Substitutions in a nanobody against a Magnetospirillum abasic site processing protein

Target, the abasic site processing protein from Magnetospirillum: MCSRFQQLGRRVNPTDFATILLAGGDGRMRWGLTVDWDRRPLINARAETLGQKPTFRRLLGNRLVIPADLWWEWRDARRYRLGLDSGLAMGFAGLFDGECFTIVTRPALSALAAIHDRMPVVLGEKAQADWLAGGDVATLLAQPDLAYRADACDPVPAQGELF

Starting nanobody, numbered sequentially along the chain: EVQLQASGGGFVQPGGSLRLSCAASGSTDIDYSVGWFRQAPGKEREFVSAISSNFEIVSYYADSVKGRFTISRDNSKNTVYLQMNSLRAEDTATYYCAPAFGFLLRSLSRYWGQGTQVTVSS

Here is the predicted structure of the unmutated complex.
Amino acid sequence: MCSRFQQLGRRVNPTDFATILLAGGDGRMRWGLTVDWDRRPLINARAETLGQKPTFRRLLGNRLVIPADLWWEWRDARRYRLGLDSGLAMGFAGLFDGECFTIVTRPALSALAAIHDRMPVVLGEKAQADWLAGGDVATLLAQPDLAYRADACDPVPAQGELF
Amino acid sequence: EVQLQASGGGFVQPGGSLRLSCAASGSTDIDYSVGWFRQAPGKEREFVSAISSNFEIVSYYADSVKGRFTISRDNSKNTVYLQMNSLRAEDTATYYCAPAFGFLLRSLSRYWGQGTQVTVSS
């Protein structure tokens, strides 16, 4: 699952502030929704169940896009850097509540599933506008896949990468 | 907050050349994709060119400048360049550089610097 991404050359961890894009412009919000039933912030929302879970159903009118250079996943003690094959930045689908946001996720596409079973919903340029206008989630997930690339990083000492 | 500053504009005759530079304020490394944009008086801001930073370095161009402009990156100087050749009157604009997100044209309001004026006139 996406618990770390890069934005403008800087690592973004849960609870950090990041740039977000709204239909009317850009802003900054904190990553992670606050809920009464969990001390940990909700940093992801599964696209498959947005309409069924009360927490996220109420937020379907509160949409944003998160610019990201790349994201990281771990498998077998290796760190992978994931992004578009083009090397350009991505737009993740997101929802917000107040000044906090969560990243919408989906099952990893087959090329990426060997690394991790979830990925952010990455929106192409036209899909970003449709998402921000309230477009249907299932229709957006059915869009043709973007071309992705994953590179293994050199192993990092376990103490230095536990976060 | 990241802010990129464009420089190197000037006055040039049609057919001439200029090279613009884009550097981060405060010596911040440019470890992300960078785009060039331009805006002429009374017109909307438009995309000119972009260069990636992840994986392999790849360059992108608007059709109106393809073959005349070249974007490049010099990591040792932490600078992105736009070499503009065969300039035309319609290239007259203020040129800006900014982080180039995958949805380029909508994300840039807070990351714009002052820009640099390019004027192509006989």

All structures and binding outcomes here come from a model's predictions, with nothing measured experimentally.

1. The first variant is S52→G/I57→P/F103→Y. In CDR2, S52 rests against target G87 and I57 has no lasting contact, while F103 in CDR3 meets target Q128. Computed binding holds level, so the starting nanobody remains the parent sequence. G52 and P57 only graze the target, and Y103 loses touch. Binder S53 gains a backbone hydrogen bond to target G87, perhaps offsetting those lost by binder S33 and N54.

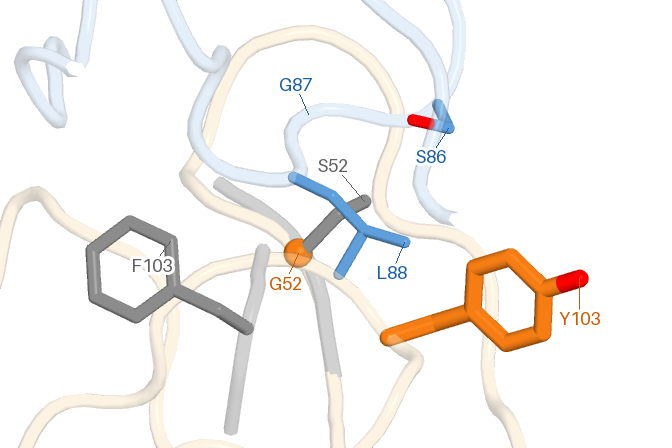
F103→Y and S52→G near target S86, G87 and L88, with the old binder overlaid on the new pose (old side chains gray, new orange, target blue). In every panel, a dashed line is a polar contact in that particular model; the text goes by what most predictions agree on, which may be fewer bonds.

2. V58→A/S109→Y changes a valine that skims target S86 and a serine hydrogen-bonded to target D26. The prediction shows no real difference. Y109 loses its hold, but binder L105 and L108 settle against target L21 and G25, which may compensate.

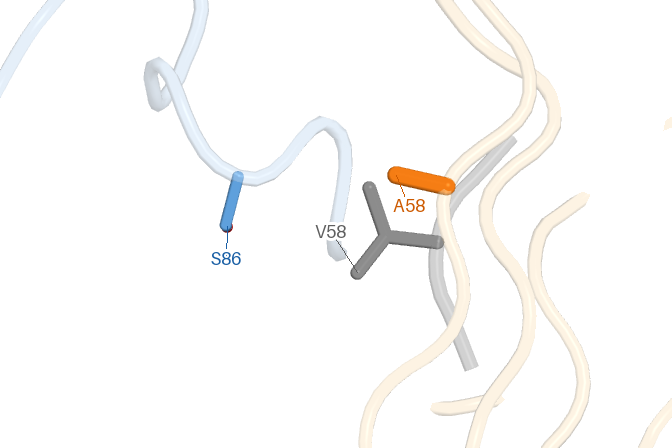
V58→A beside target S86.

3. S52→G/F103→G/L104→G removes side chains touching target G87, Q128 and, faintly, E125. The variant ties with the parent sequence in the prediction. The glycines make little contact, and hydrogen bonds elsewhere are reshuffled. None of the three side chains appears essential here.

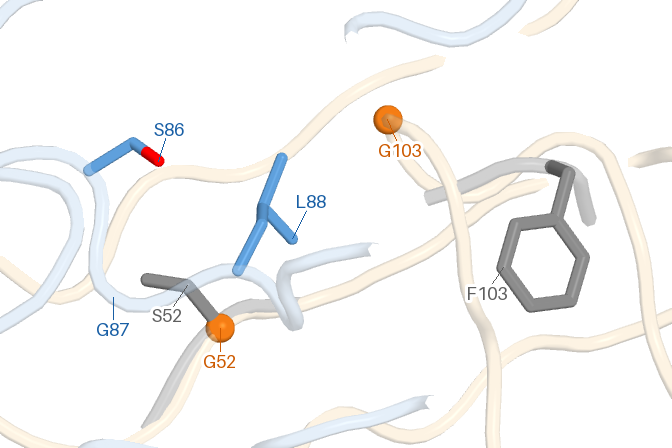
F103→G and S52→G near target S86, G87 and L88, with the old binder overlaid on the new pose.

4. In D31→T/F55→W/R110→S, the CDR1 aspartate brushes target Q6, G9 and D69, the phenylalanine lies against target G83, R149 and D151, and the arginine forms a salt bridge with target D26. Computed binding goes up, and this becomes the parent sequence. W55 extends its contacts to target R81 and L82 and hydrogen-bonds to the target L84 backbone, using an indole NH that phenylalanine lacks. S110 holds D26 by a hydrogen bond, and T31 removes a negative charge near D69. Tryptophan is a plausible source of the gain, though its effect is not isolated.

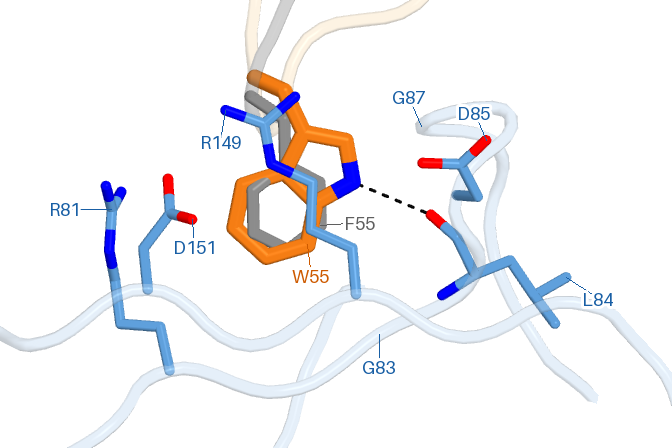
F55→W among target R81, G83, L84, R149 and D151.

5. S52→H/S110→Y replaces the serines at target G87 and D26 with rings. The predicted loss is large. H52 shifts to target L88, Y110 hydrogen-bonds to target T19, and binder Y32, S33 and N54 lose contacts. Since glycine is tolerated at 52, histidine may crowd a tight spot, although Y110 could share the blame.

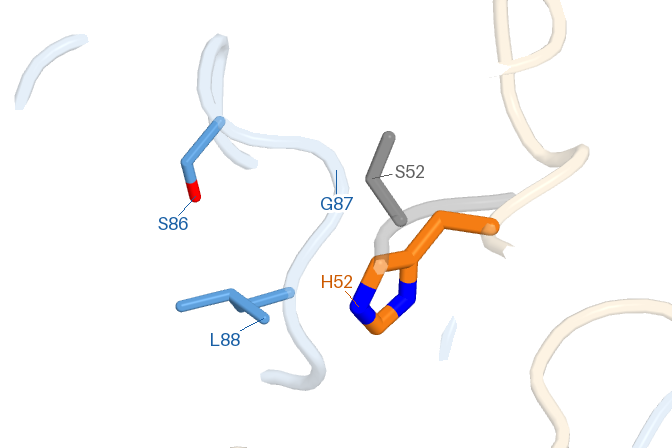
S52→H beside target S86, G87 and L88.

6. Y32→F/V58→K alters a CDR1 tyrosine lying against target L8 and a valine now without a lasting contact. This variant is expected to be a stronger binder and takes over as the parent sequence. F32 keeps the L8 contact. K58 touches target S86 and reaches target D85, forming both a salt bridge and a hydrogen bond to its backbone. That charge pairing, unavailable to valine or alanine, is the likelier explanation.

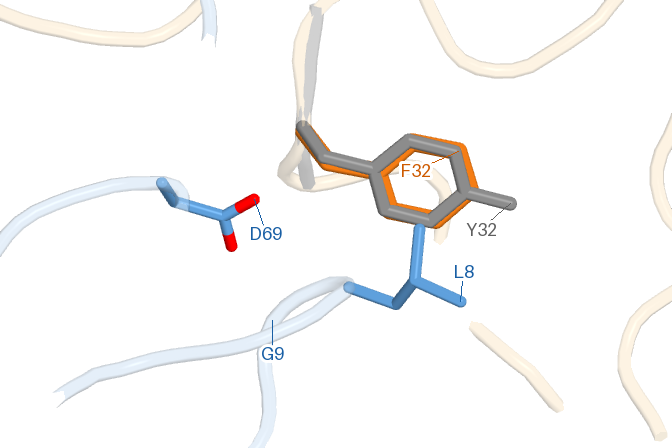
Y32→F near target L8, G9 and D69.

7. Next is T31→S/S33→R. T31 grazes target Q6 and G9, while S33 touches target L88 and hydrogen-bonds to the target A89 backbone. Computed binding goes down sharply. S31 loses contact, and although R33 forms a salt bridge with target D69, binder K58 loses its own with target D85. The long arginine may push neighboring CDR2 out of position.

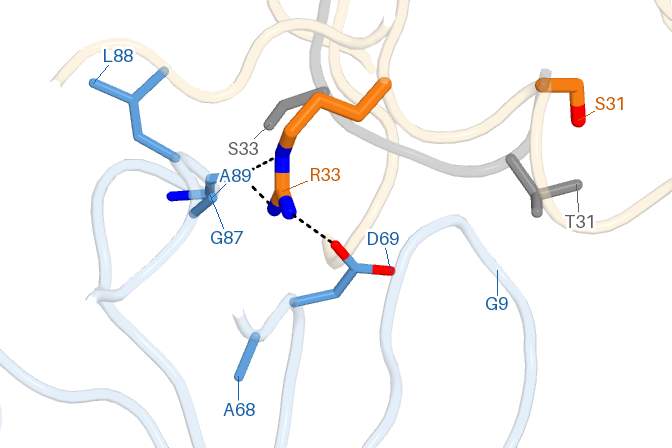
S33→R and T31→S near target G9, D69, G87, L88 and A89.

8. N54→W/A100→H/F103→R involves an asparagine hydrogen-bonded to the target D69 backbone, an alanine just reaching target A89, and a phenylalanine now against target E125. Predicted binding is essentially unchanged. W54 trades its hydrogen bond for contact with target Q6, L70 and R81, and H100 meets target L88. R103 retains a hydrogen bond to E125 through its backbone but forms no salt bridge. Gains and losses may cancel.

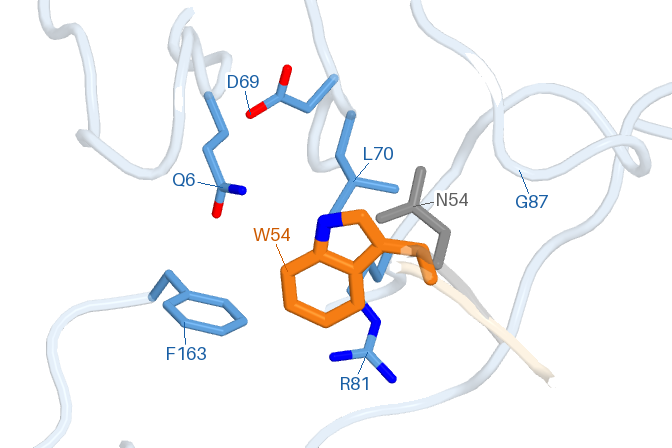
N54→W near target Q6, D69, L70 and R81.

9. E56→A/G102→L changes a glutamate paired with target R149 and a glycine with no stable contact. There is neither a predicted gain nor a loss. The salt bridge disappears and L102 touches the target only lightly, suggesting that this charge pair contributes little.

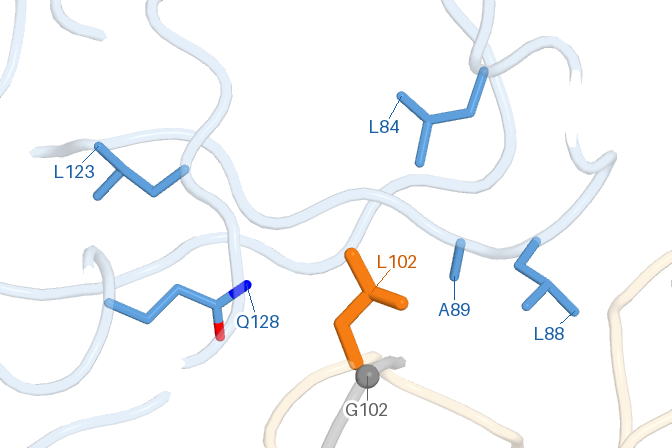
G102→L near target A89, L123 and Q128.

10. F101→W/Y111→A changes two CDR3 aromatics touching target L8. F101 also meets target P67 and A89, and Y111 hydrogen-bonds to target T19. The variant comes out even in the prediction. W101 exchanges L8 for target L21, while A111 makes no lasting contact, so the tyrosine seems dispensable.

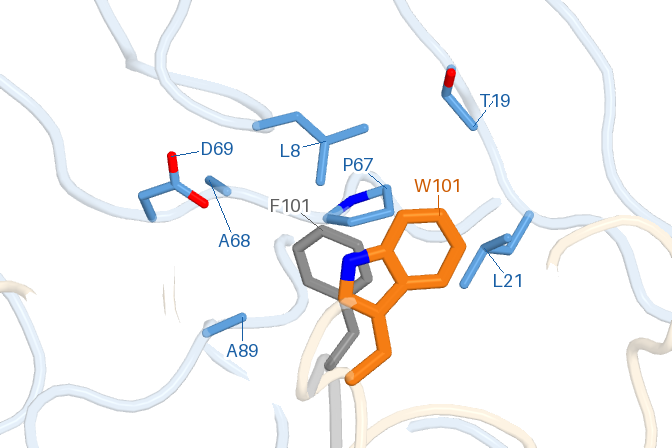
F101→W among target L8, L21, P67 and A89.

11. S33→Q/S52→L replaces the serines facing target G87, L88 and A89. The result is expected to be a much weaker binder. Q33 hydrogen-bonds to the G87 backbone and L52 meets L88, but binder K58 lets go of target D85 and framework Y60 loses packing with target S86. As in variants 5 and 7, added bulk probably keeps the binder from seating closely on this loop.

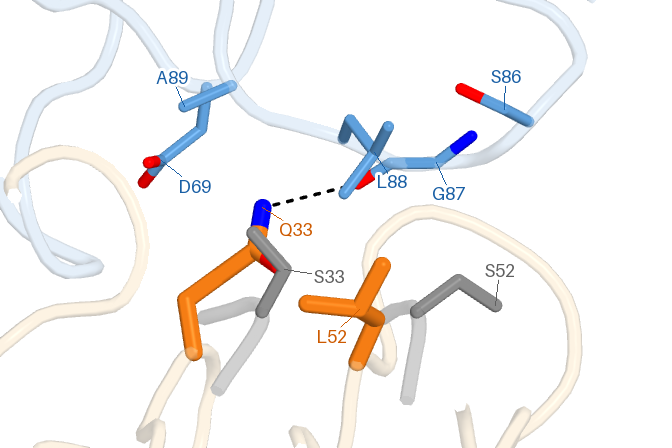
S33→Q and S52→L beside target S86, G87, L88 and A89.

12. E56→D/S109→T makes conservative changes to the partners of target R149 and D26. Computed binding stays put. D56 preserves the salt bridge and T109 still bonds to D26 through its backbone, so little changes chemically.

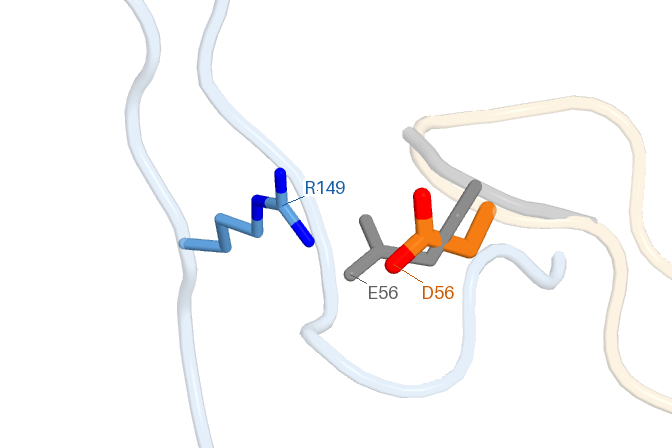
E56→D facing target R149.

13. In F101→L/L108→I, the phenylalanine touches target L8, P67 and A89, and the leucine touches target L21 and D26. The prediction rates this alongside the parent sequence. L101 swaps L8 for target M90, and I108 adds P67. This largely nonpolar patch seems to accept several shapes.

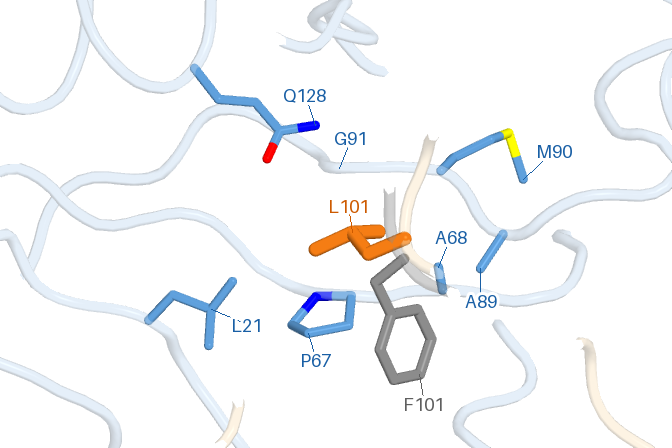
F101→L near target L21, P67, A89 and M90.

14. S33→A/F103→L removes the hydroxyl by target L88 and A89 and the ring against target E125. No appreciable change is predicted. Both new residues touch L88, and the old hydrogen bonds are gone. Set beside arginine and glutamine, alanine suggests that small size matters more at 33 than hydrogen bonding.

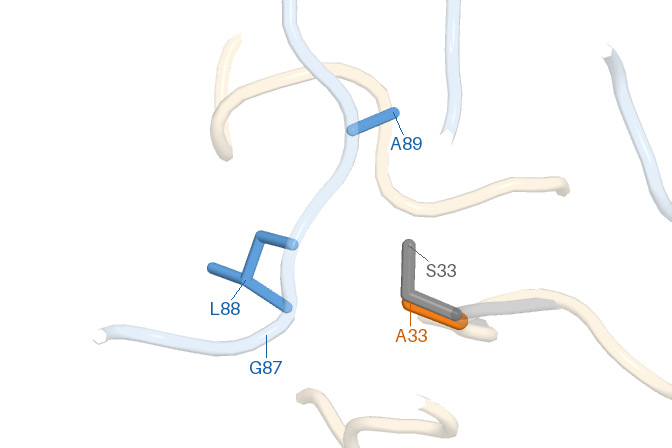
S33→A beside target G87, L88 and A89.

15. A100→S/F101→N/Y111→N puts polar residues where the binder grazes target A89 and covers target L8, P67 and T19. Computed binding is about the same. All three replacements make only faint contact, and the contacts do not explain why losing both rings costs so little.

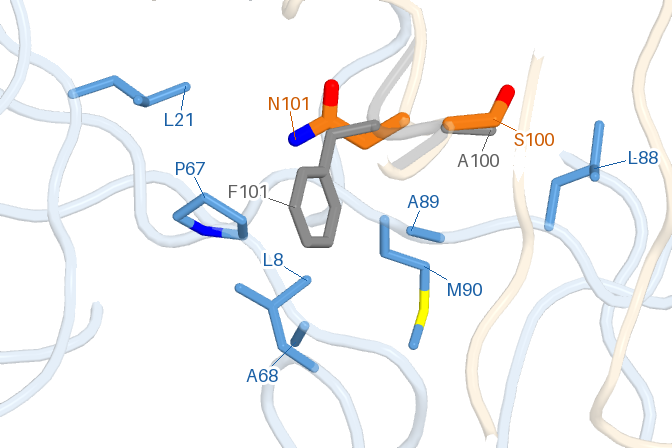
F101→N and A100→S near target L8, L21, P67, L88 and A89.

16. A100→F/F103→K changes the alanine near target A89 and the phenylalanine at target E125. The variant comes out ahead in the prediction and is the new parent sequence. F100 lies against target L88, and binder L105 meets target L21. K103 keeps the contact and backbone hydrogen bond with E125, without a salt bridge. Phenylalanine may cover L88 better than histidine does in variant 8, and lysine may suit its acidic neighbor, but their effects cannot be separated.

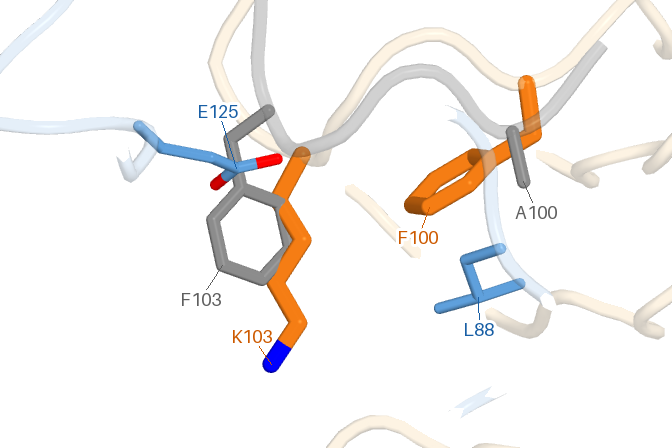
F103→K and A100→F with target E125 and L88.

17. K103→P/L108→I/S110→G alters residues at target E125, L21 and D26. Computed binding goes down. I108 keeps its contacts, but P103, lacking a backbone NH, loses the hydrogen bond to E125, and G110 loses its bonds to D26. Isoleucine is tolerated in variant 13, so proline and glycine are the likelier causes.

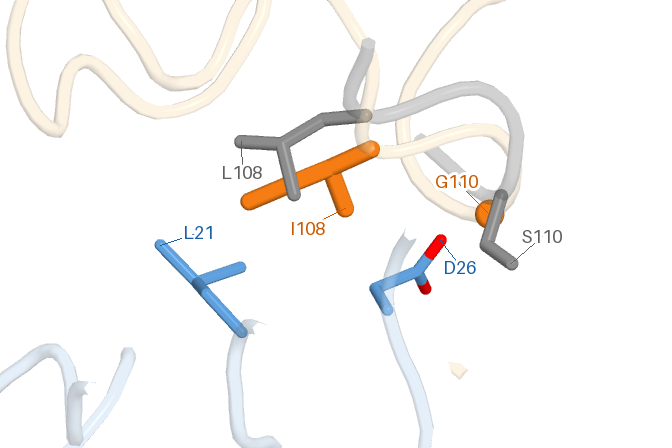
L108→I and S110→G beside target L21 and D26.

The best design overall is variant 16, which carries D31→T/Y32→F/F55→W/V58→K/A100→F/F103→K/R110→S. It has a confidently modelled interface and is expected to be a far stronger binder than the starting nanobody.

Final sequence: EVQLQASGGGFVQPGGSLRLSCAASGSTDITFSVGWFRQAPGKEREFVSAISSNWEIKSYYADSVKGRFTISRDNSKNTVYLQMNSLRAEDTATYYCAPFFGKLLRSLSSYWGQGTQVTVSS

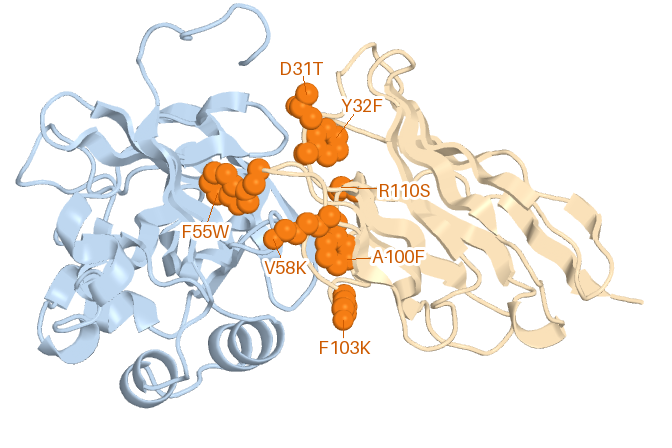
The final complex, with the target pale blue, the binder pale orange and side chains that differ from the start as orange spheres.

The predictions favor a close fit around the target's D85–A89 loop, with small residues at binder 33 and 52, lysine at 58 to pair with target D85, and phenylalanine at 100 against target L88. They also favor tryptophan at binder 55, spanning target R81–L84, R149 and D151, phenylalanine at 32 against target L8, serine at 110 for target D26, and lysine at 103 beside target E125. These preferences all come from combined substitutions, and binder 56, 101, 109 and 111 appear forgiving. The main thing to avoid is bulk at 33 or 52, even when it offers a new salt bridge. Proline at 103 and glycine or tyrosine at 110 are also suspect, as each appears only in a variant with a predicted loss.